The site on this gamma-glutamyl cyclotransferase from Comamonadaceae posed a mixed chemical problem: leucine, isoleucine, proline and tyrosine lay among charged and polar residues on helices and loops. A nanobody had to cover nonpolar surface without stranding the polar groups nearby. Every structure and binding outcome here was computed, and none was measured.

Target sequence: MTAPSDLHVFVYGTLRRGEANDINRLRPAPRYLGQARICGVLYDLGPYPGLVLGGTDPVLGEVYAIVPELERQLDAIEAVAPVPSGEYARRHVELVLDGRPLRCLVYEIDPLRVRGRPRINAGDWLQRR

Starting nanobody: QVQLVESGGGLVQAGGSLRLSCAASGRTFRRFAMGWFRQAPGKEREFVAAIDWNGINTYYADSVKGRFTISRDNAKNTVYLQMNSLKPEDTAVYYCAAHHGLFLTDVSAESFEYWGQGTQVTVSS

In silico complex, binder last:
Amino acid sequence: MTAPSDLHVFVYGTLRRGEANDINRLRPAPRYLGQARICGVLYDLGPYPGLVLGGTDPVLGEVYAIVPELERQLDAIEAVAPVPSGEYARRHVELVLDGRPLRCLVYEIDPLRVRGRPRINAGDWLQRR
Amino acid sequence: QVQLVESGGGLVQAGGSLRLSCAASGRTFRRFAMGWFRQAPGKEREFVAAIDWNGINTYYADSVKGRFTISRDNAKNTVYLQMNSLKPEDTAVYYCAAHHGLFLTDVSAESFEYWGQGTQVTVSS
Repeated sequence: MTAPSDLHVFVYGTLRRGEANDINRLRPAPRYLGQARICGVLYDLGPYPGLVLGGTDPVLGEVYAIVPELERQLDAIEAVAPVPSGEYARRHVELVLDGRPLRCLVYEIDPLRVRGRPRINAGDWLQRR
Repeated sequence: QVQLVESGGGLVQAGGSLRLSCAASGRTFRRFAMGWFRQAPGKEREFVAAIDWNGINTYYADSVKGRFTISRDNAKNTVYLQMNSLKPEDTAVYYCAAHHGLFLTDVSAESFEYWGQGTQVTVSS
């Protein structure tokens, strides 16, 4: 059972299970809830992707329940706090997972940072080849 | 892009101490696992020390354990190498390196994607 006060995050890149910065290696540990798709465009920046929200194309990610301490670590990792770098920004998206509506934190890249970068047409970081 | 700039090198007598600094910039607000390598003339570049993104795990070459200490200040995005009890064998160019990731899988030079220009350390006998 998900605790009512849990925060939710949608991860689409290197934080995904088995990837370089796998969120499951962080502490306090997140709780995996499942895969979901949101609307956006995924760009290949080399060692990591960037997501620009909007449009009609799906982007595949993983949804986790997290506690506030882990949220603070993710903000630091993505350089959105305490002083934002400007590369990523905190956003919230609405999605449905197993028939249940969730509001999820997602880190969106500044669209100016993806100019000239290739799209990941599959919408899935794991299928970027 | 990530830029790494080393400082603190110089000439020191055996038994002395130096502190190297490495400032990261560019995408410096993302935390990396960081390392120090060195290369003496005519030798291959060798691992010295490394530190994970949050500073909890540190790694040292056997030749420097007990004498060198790696640390980091994530507010300044800077990594330090405190070098004590220096020996002439420590004479080398010291390079700061960054691994694009929070965690190291190994400490080989191939695991590090970004490199500084190096700073010379010379230990006189």

Numbering ran sequentially along each chain rather than by an antibody scheme. All substitutions were in the nanobody, and the starting design was the initial running best.

The first variant put glycine in place of Ile56 in CDR2 and lysine in place of Thr105 in CDR3. Neither old residue had steady target contact. The pair was predicted to impair binding. No reliable pose emerged, leaving the loss unexplained.

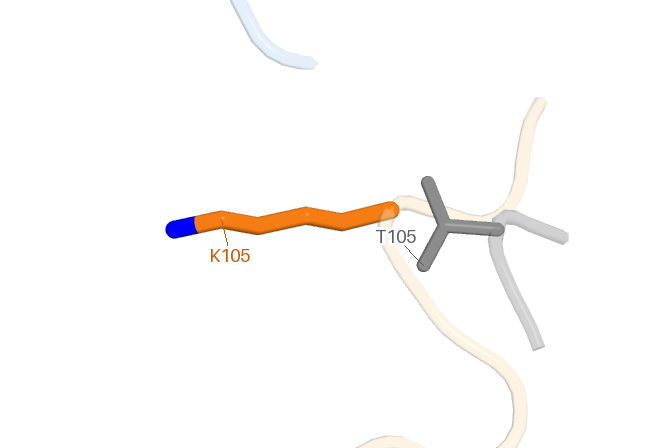
Lysine in place of Thr105, with the old side chain gray and the new orange; target residues, blue in close-ups, are too distant to appear. In every panel, a dashed line is a polar contact in that particular model; the text goes by what most predictions agree on, which may be fewer bonds.

The next had lysine in place of Arg27, glutamine in place of Phe29 and asparagine in place of Tyr114. Arg27 had grazed target Glu87, Phe29 had rested on target Ser85, and Tyr114 had brushed target Pro47. Once these were made, the predicted interaction was undermined. The pose was uncertain, though removing aromatic bulk may have cost packing or loop support.

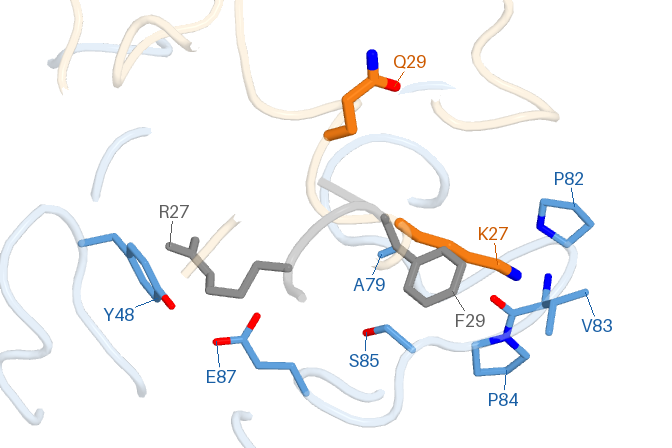
Lysine in place of Arg27 and glutamine in place of Phe29, overlaid on the earlier pose near target Pro84, Ser85 and Glu87.

The third carried isoleucine in place of Arg30, tryptophan in place of Phe103 and proline in place of Ala109. Arg30 in CDR1 had formed a salt bridge with target Glu78, Phe103 had lain against target Arg25 and Leu26, and Ala109 had no lasting contact. When these were introduced, modelled binding improved, and all were carried forward.

Ile30 settled on the target's helical Ala76 and Ile77, Trp103 extended its coverage to target Asn21, and binder Arg31 gained a hydrogen bond to the backbone of target Ile77. Pro109 stayed off the interface. Broader packing plausibly outweighed the lost salt bridge, though no substitution was isolated.

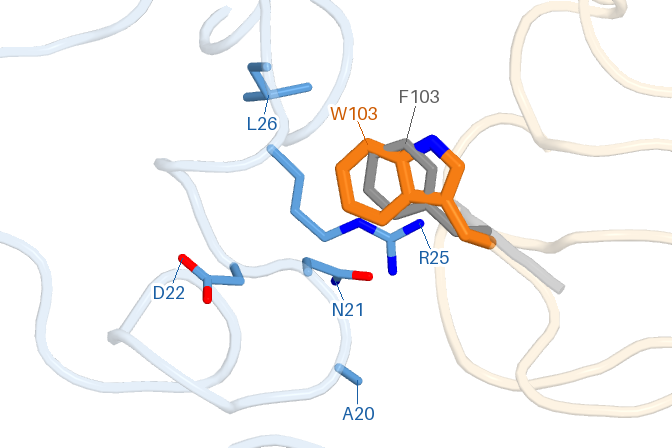
Tryptophan in place of Phe103, beside target Asn21, Arg25 and Leu26.

The fourth had arginine in place of Ile30, tyrosine in place of Phe32, phenylalanine in place of His100 and histidine in place of Trp103. Ile30 and Trp103 had made the contacts just described, His100 had leaned on target Pro47 and Tyr48, and Phe32 had no steady partner. Swapping these in left a much weaker predicted binder, with no dependable pose. Undoing the recent packing gains was a possible cause.

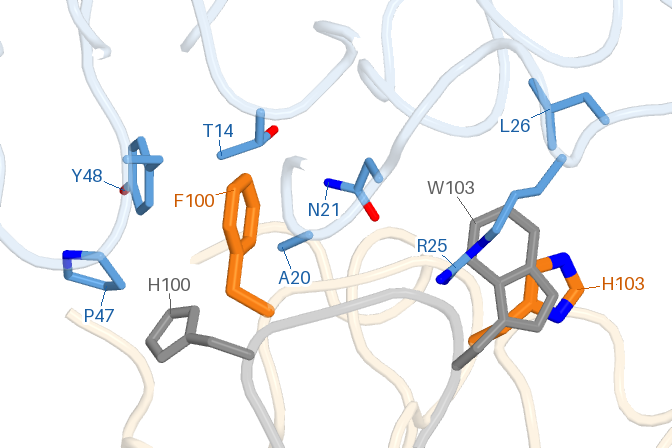
Histidine in place of Trp103 and phenylalanine in place of His100, with target Arg25, Leu26, Pro47 and Tyr48.

The fifth put glutamine in place of Thr28, lysine in place of Arg31, phenylalanine in place of His100 and valine in place of Leu104. Thr28 had skimmed target Ala79 and Glu87. Besides its backbone hydrogen bond, Arg31 had packed against target Ile77 and Tyr88 and paired with target Glu78 and Glu87. His100 had met target Pro47 and Tyr48, while Leu104 lacked steady contact. The model estimated that the set boosted binding, and it became the running best.

Gln28 lay against target Tyr48 and hydrogen-bonded to target Glu87, apparently taking over a partner from position 31, where lysine kept only target Ile77 and Glu78. Phe100 added target Ala20, a nonpolar neighbor suited to its ring. Val104 remained free. Credit belonged to the set, but Phe100 was evidently tolerable despite the previous result.

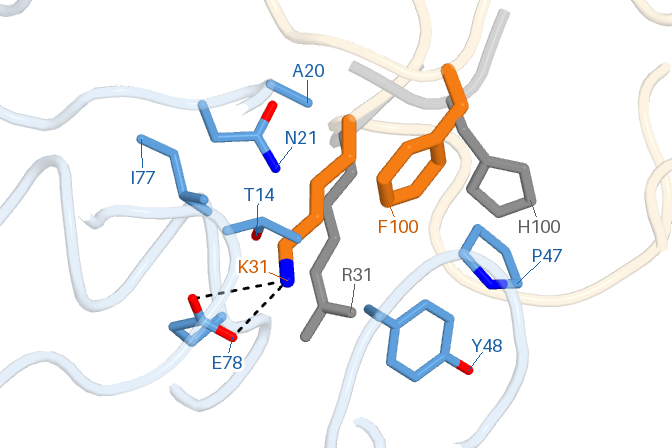
Lysine in place of Arg31 and phenylalanine in place of His100, with target Ala20, Pro47, Tyr48, Ile77 and Glu78.

The sixth had arginine in place of His99 and aspartate in place of Thr105, both CDR3 residues without steady target contact. The pair was predicted to improve binding and was kept. Arg99 found no partner, but Asp105 formed a salt bridge with target Arg25. Charge complementarity was the likely reason and would fit the earlier loss with lysine here, although neither substitution at 105 came alone.

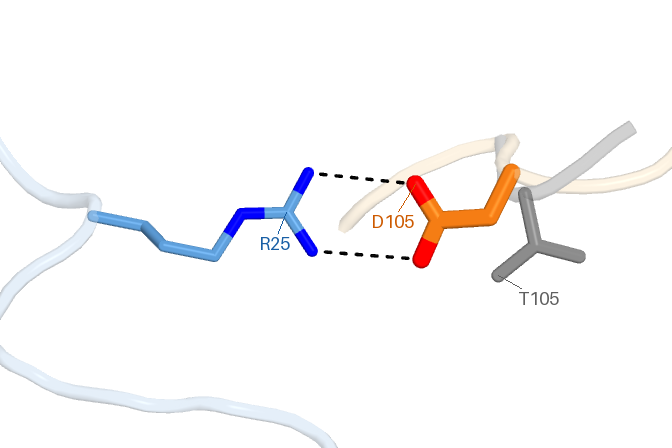
Aspartate in place of Thr105, beside target Arg25.

The seventh carried glutamine in place of Arg27 and glycine in place of Phe100. In the running best, Arg27 had packed against target Glu87 and Arg113, despite sharing the latter's charge, and Phe100 had spanned target Thr14, Ala20, Pro47 and Tyr48. With both made, the modelled interaction was severely undermined. Gln27 only grazed target Glu87, and Gly100 scarcely reached target Ala20. Any relief of repulsion was probably swamped by lost packing.

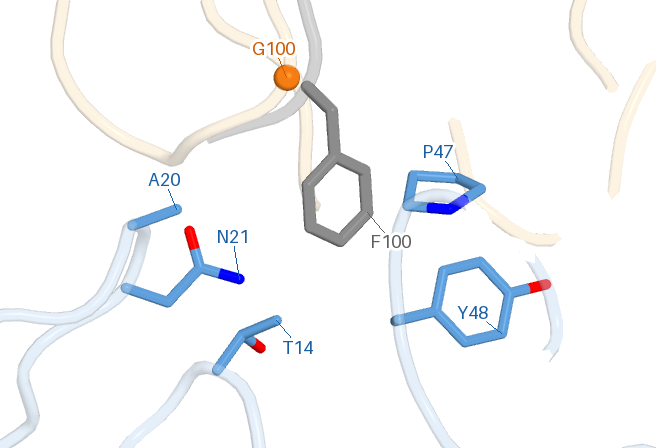
Glycine in place of Phe100, with target Thr14, Ala20, Pro47 and Tyr48.

The eighth put histidine in place of Trp53, tyrosine in place of Phe100 and glutamine in place of Trp103. Trp53 in CDR2 had covered target Leu26, Gln73 and Ile77, Phe100 its Pro47–Tyr48 patch, and Trp103 target Asn21, Arg25 and Leu26. Introducing these greatly weakened predicted binding.

Tyr100 retained the ring's contacts and added a hydrogen bond to target Asn21. His53, however, merely brushed target Ile77, Gln103 held only target Arg25, and binder Ile30 lost its packing. The new hydrogen bonds, including one from Gln103, apparently could not replace the tryptophans' broad faces.

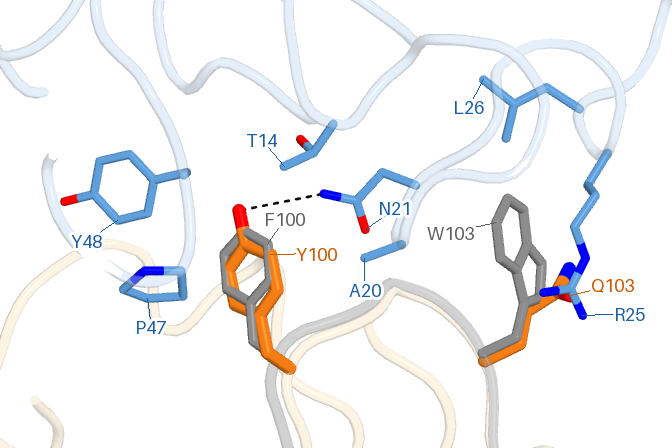
Tyrosine in place of Phe100 and glutamine in place of Trp103, with target Asn21, Arg25, Leu26 and Tyr48.

The ninth had lysine in place of Trp53, tyrosine in place of Phe100, phenylalanine in place of Leu102 and tyrosine in place of Trp103. Leu102 had nestled against target Asn21 and Ile77, with a backbone hydrogen bond to the former; the aromatics had sat as before. The swaps left a far weaker predicted binder that could not be placed reliably. Losing both tryptophans again was a plausible cause.

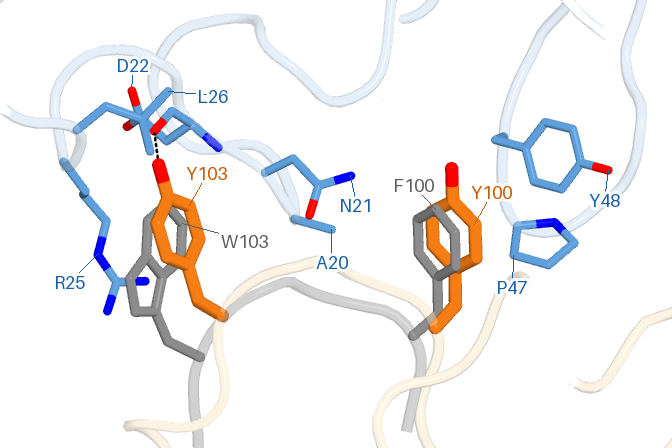
Tyrosine in place of both Phe100 and Trp103, with target Asn21, Arg25, Pro47 and Tyr48.

The tenth carried threonine in place of Arg27, tyrosine in place of Trp53, and valine in place of both Gly101 and Leu102. Arg27 had met target Glu87 and Arg113, Trp53 and Leu102 had shared target Ile77, and Gly101 had skimmed target Ala20 and Asn21. The model estimated sharply diminished binding. No pose was trustworthy, but smaller side chains may have left target Ile77 poorly covered.

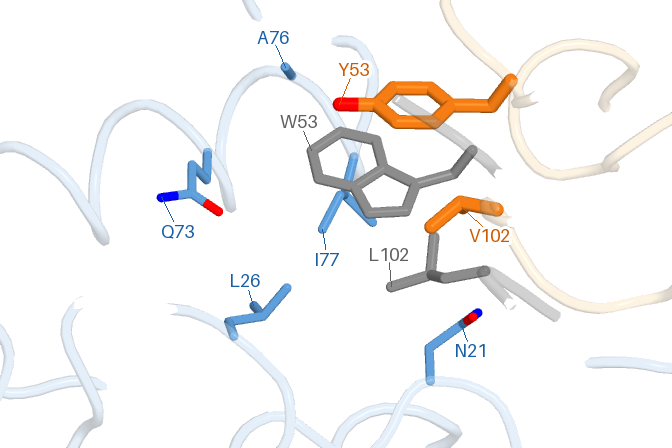
Valine in place of Leu102 and tyrosine in place of Trp53, with target Asn21, Leu26, Gln73 and Ile77.

The eleventh put leucine in place of Arg27, asparagine in place of Gly101 and lysine in place of Leu102, altering the residues by target Glu87, Ala20 and Ile77 respectively. This was predicted to impair binding heavily. The pose was unresolved, though a charge beside nonpolar target Ile77 could be costly to bury.

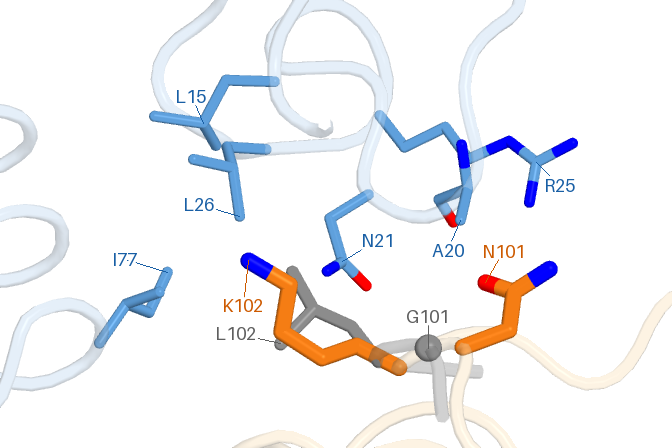
Lysine in place of Leu102 and asparagine in place of Gly101, with target Ala20, Asn21 and Ile77.

The twelfth had valine in place of Gln28 and leucine in place of both Lys31 and Trp103. Gln28 had bonded to target Glu87, Lys31 had paired with target Glu78, and Trp103 had spanned target Asn21, Arg25 and Leu26. Once these were made, the computed interaction was greatly undermined.

Val28 only grazed target Tyr48, Leu31 kept just target Ile77, Leu103 kept just target Arg25, and binder Ile30 slipped off target Ile77. Hydrophobicity alone seemed insufficient, as these side chains could neither engage the glutamates nor match tryptophan's reach.

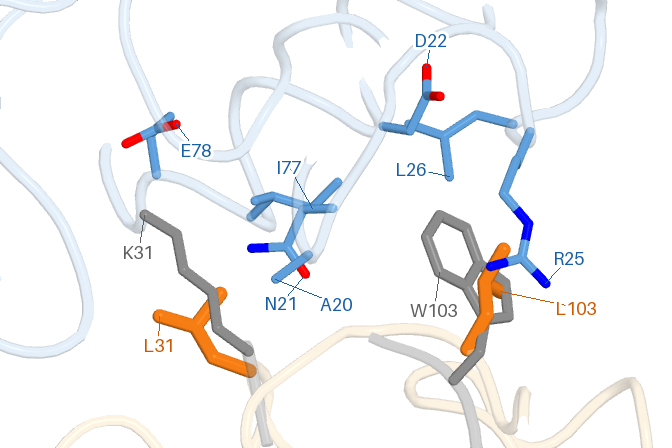
Leucine in place of both Trp103 and Lys31, with target Arg25, Leu26, Ile77 and Glu78.

The thirteenth carried valine in place of Ile30, threonine in place of Lys31 and aspartate in place of Gly101. The old residues had touched target Ala76 and Ile77, target Ile77 and Glu78, and target Ala20 and Asn21, respectively. When these were introduced, predicted binding weakened greatly.

Val30 preserved its packing, but Thr31 lost the salt bridge. Asp101 pressed on target Ala20, while binder Phe100 lost that residue and target Thr14. Binder Arg27 traded target Arg113 for a salt bridge with target Glu87. The missing lysine charge and crowding of Phe100 were both plausible causes.

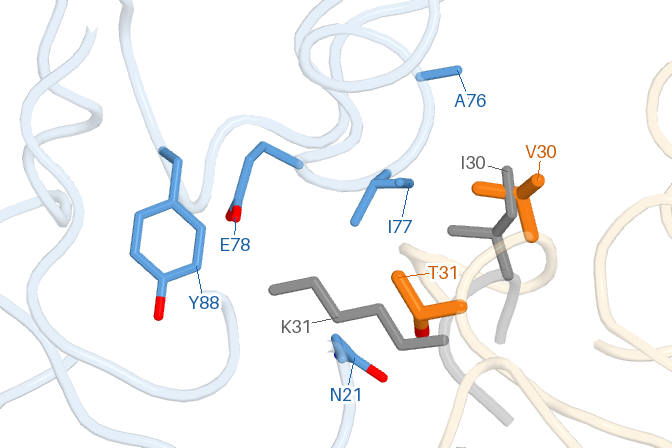
Threonine in place of Lys31 and valine in place of Ile30, with target Ala76, Ile77 and Glu78.

The fourteenth put histidine in place of Arg27, which had met target Glu87 and Arg113, and tryptophan in place of Gly101, which had skimmed target Ala20 and Asn21. The swaps left a weaker predicted binder. His27 merely brushed target Ser85. Trp101 covered target Thr14, Ala20 and Pro47, but binder Phe100 lost target Thr14, suggesting that the rings competed for one surface.

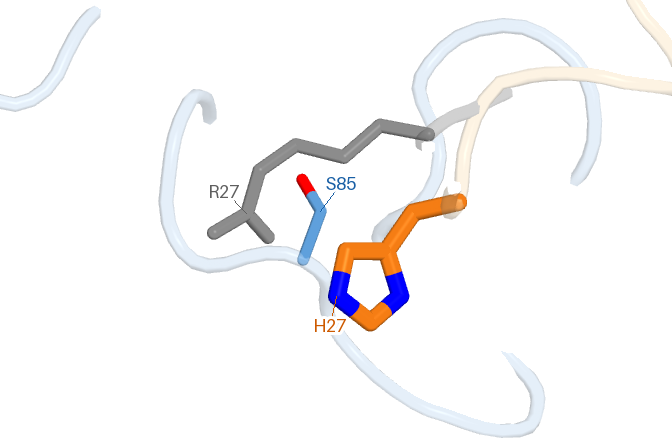
Histidine in place of Arg27 near target Ser85, with the old binder overlaid on the new pose.

The fifteenth had methionine in place of Phe100, over target Pro47 and Tyr48, and lysine in place of Leu102, against target Asn21 and Ile77. The model estimated greatly diminished binding and gave no credible pose. Losing the flat ring, burying a charge, or both could have been responsible.

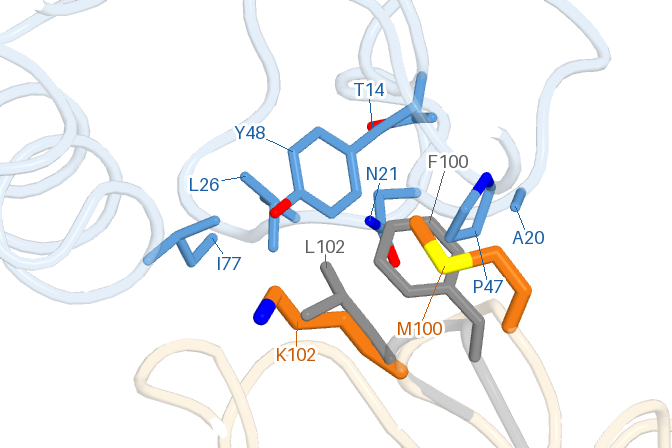
Methionine in place of Phe100 and lysine in place of Leu102, with target Asn21, Pro47, Tyr48 and Ile77.

The sixteenth carried lysine in place of Arg27, isoleucine in place of Phe100, phenylalanine in place of Gly101 and glycine in place of Trp103. The old residues had lain by target Glu87, Tyr48, Ala20 and Arg25, respectively. The set was predicted to impair binding severely. Its placement was uncertain, but a ring at 101 presumably could not replace those removed at 100 and 103.

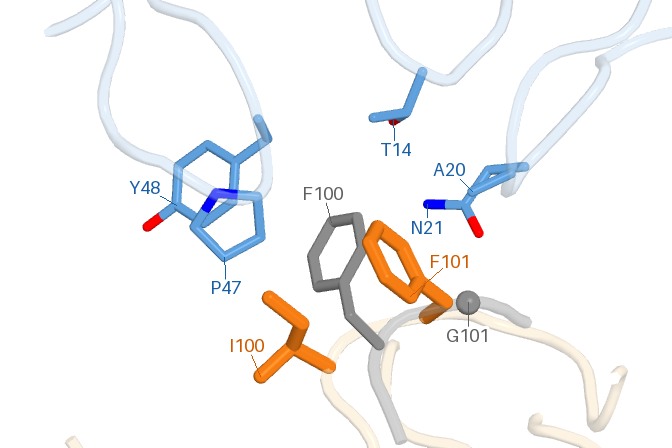
Isoleucine in place of Phe100 and phenylalanine in place of Gly101, with target Thr14, Ala20, Pro47 and Tyr48.

The sixth variant was the overall best, with a confidently modelled interface and far better predicted binding than the start.

Final nanobody: QVQLVESGGGLVQAGGSLRLSCAASGRQFIKFAMGWFRQAPGKEREFVAAIDWNGINTYYADSVKGRFTISRDNAKNTVYLQMNSLKPEDTAVYYCAARFGLWVDDVSPESFEYWGQGTQVTVSS

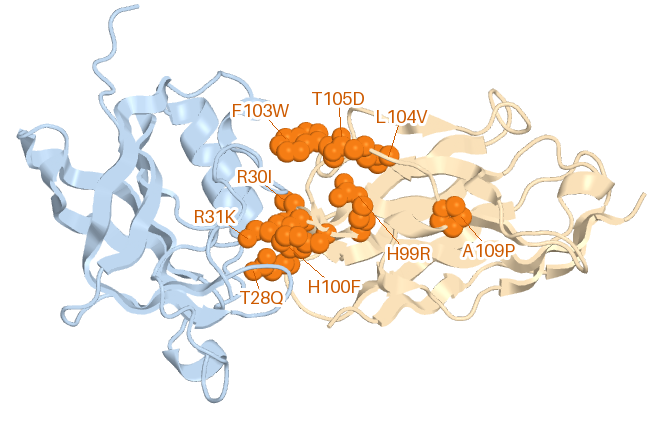
The final complex, with the target pale blue, the binder pale orange and side chains that differ from the start as orange spheres.

Since substitutions came in groups, each positional preference was an inference. The predictions favored broad aromatics: binder Trp53 over target Leu26, Gln73 and Ile77, Phe100 over target Pro47 and Tyr48, and Trp103 over target Asn21, Arg25 and Leu26. Aliphatic binder Ile30 and Leu102 completed the cover of target Ile77. Around this core, they favored matched polar groups: binder Gln28 for target Glu87, Lys31 for target Glu78 and Asp105 for target Arg25, with the long Arg27 retained. They disfavored shrinking the aromatics, adding a side chain at binder position 101, placing a charge at 102 and stripping the target's glutamates of their partners.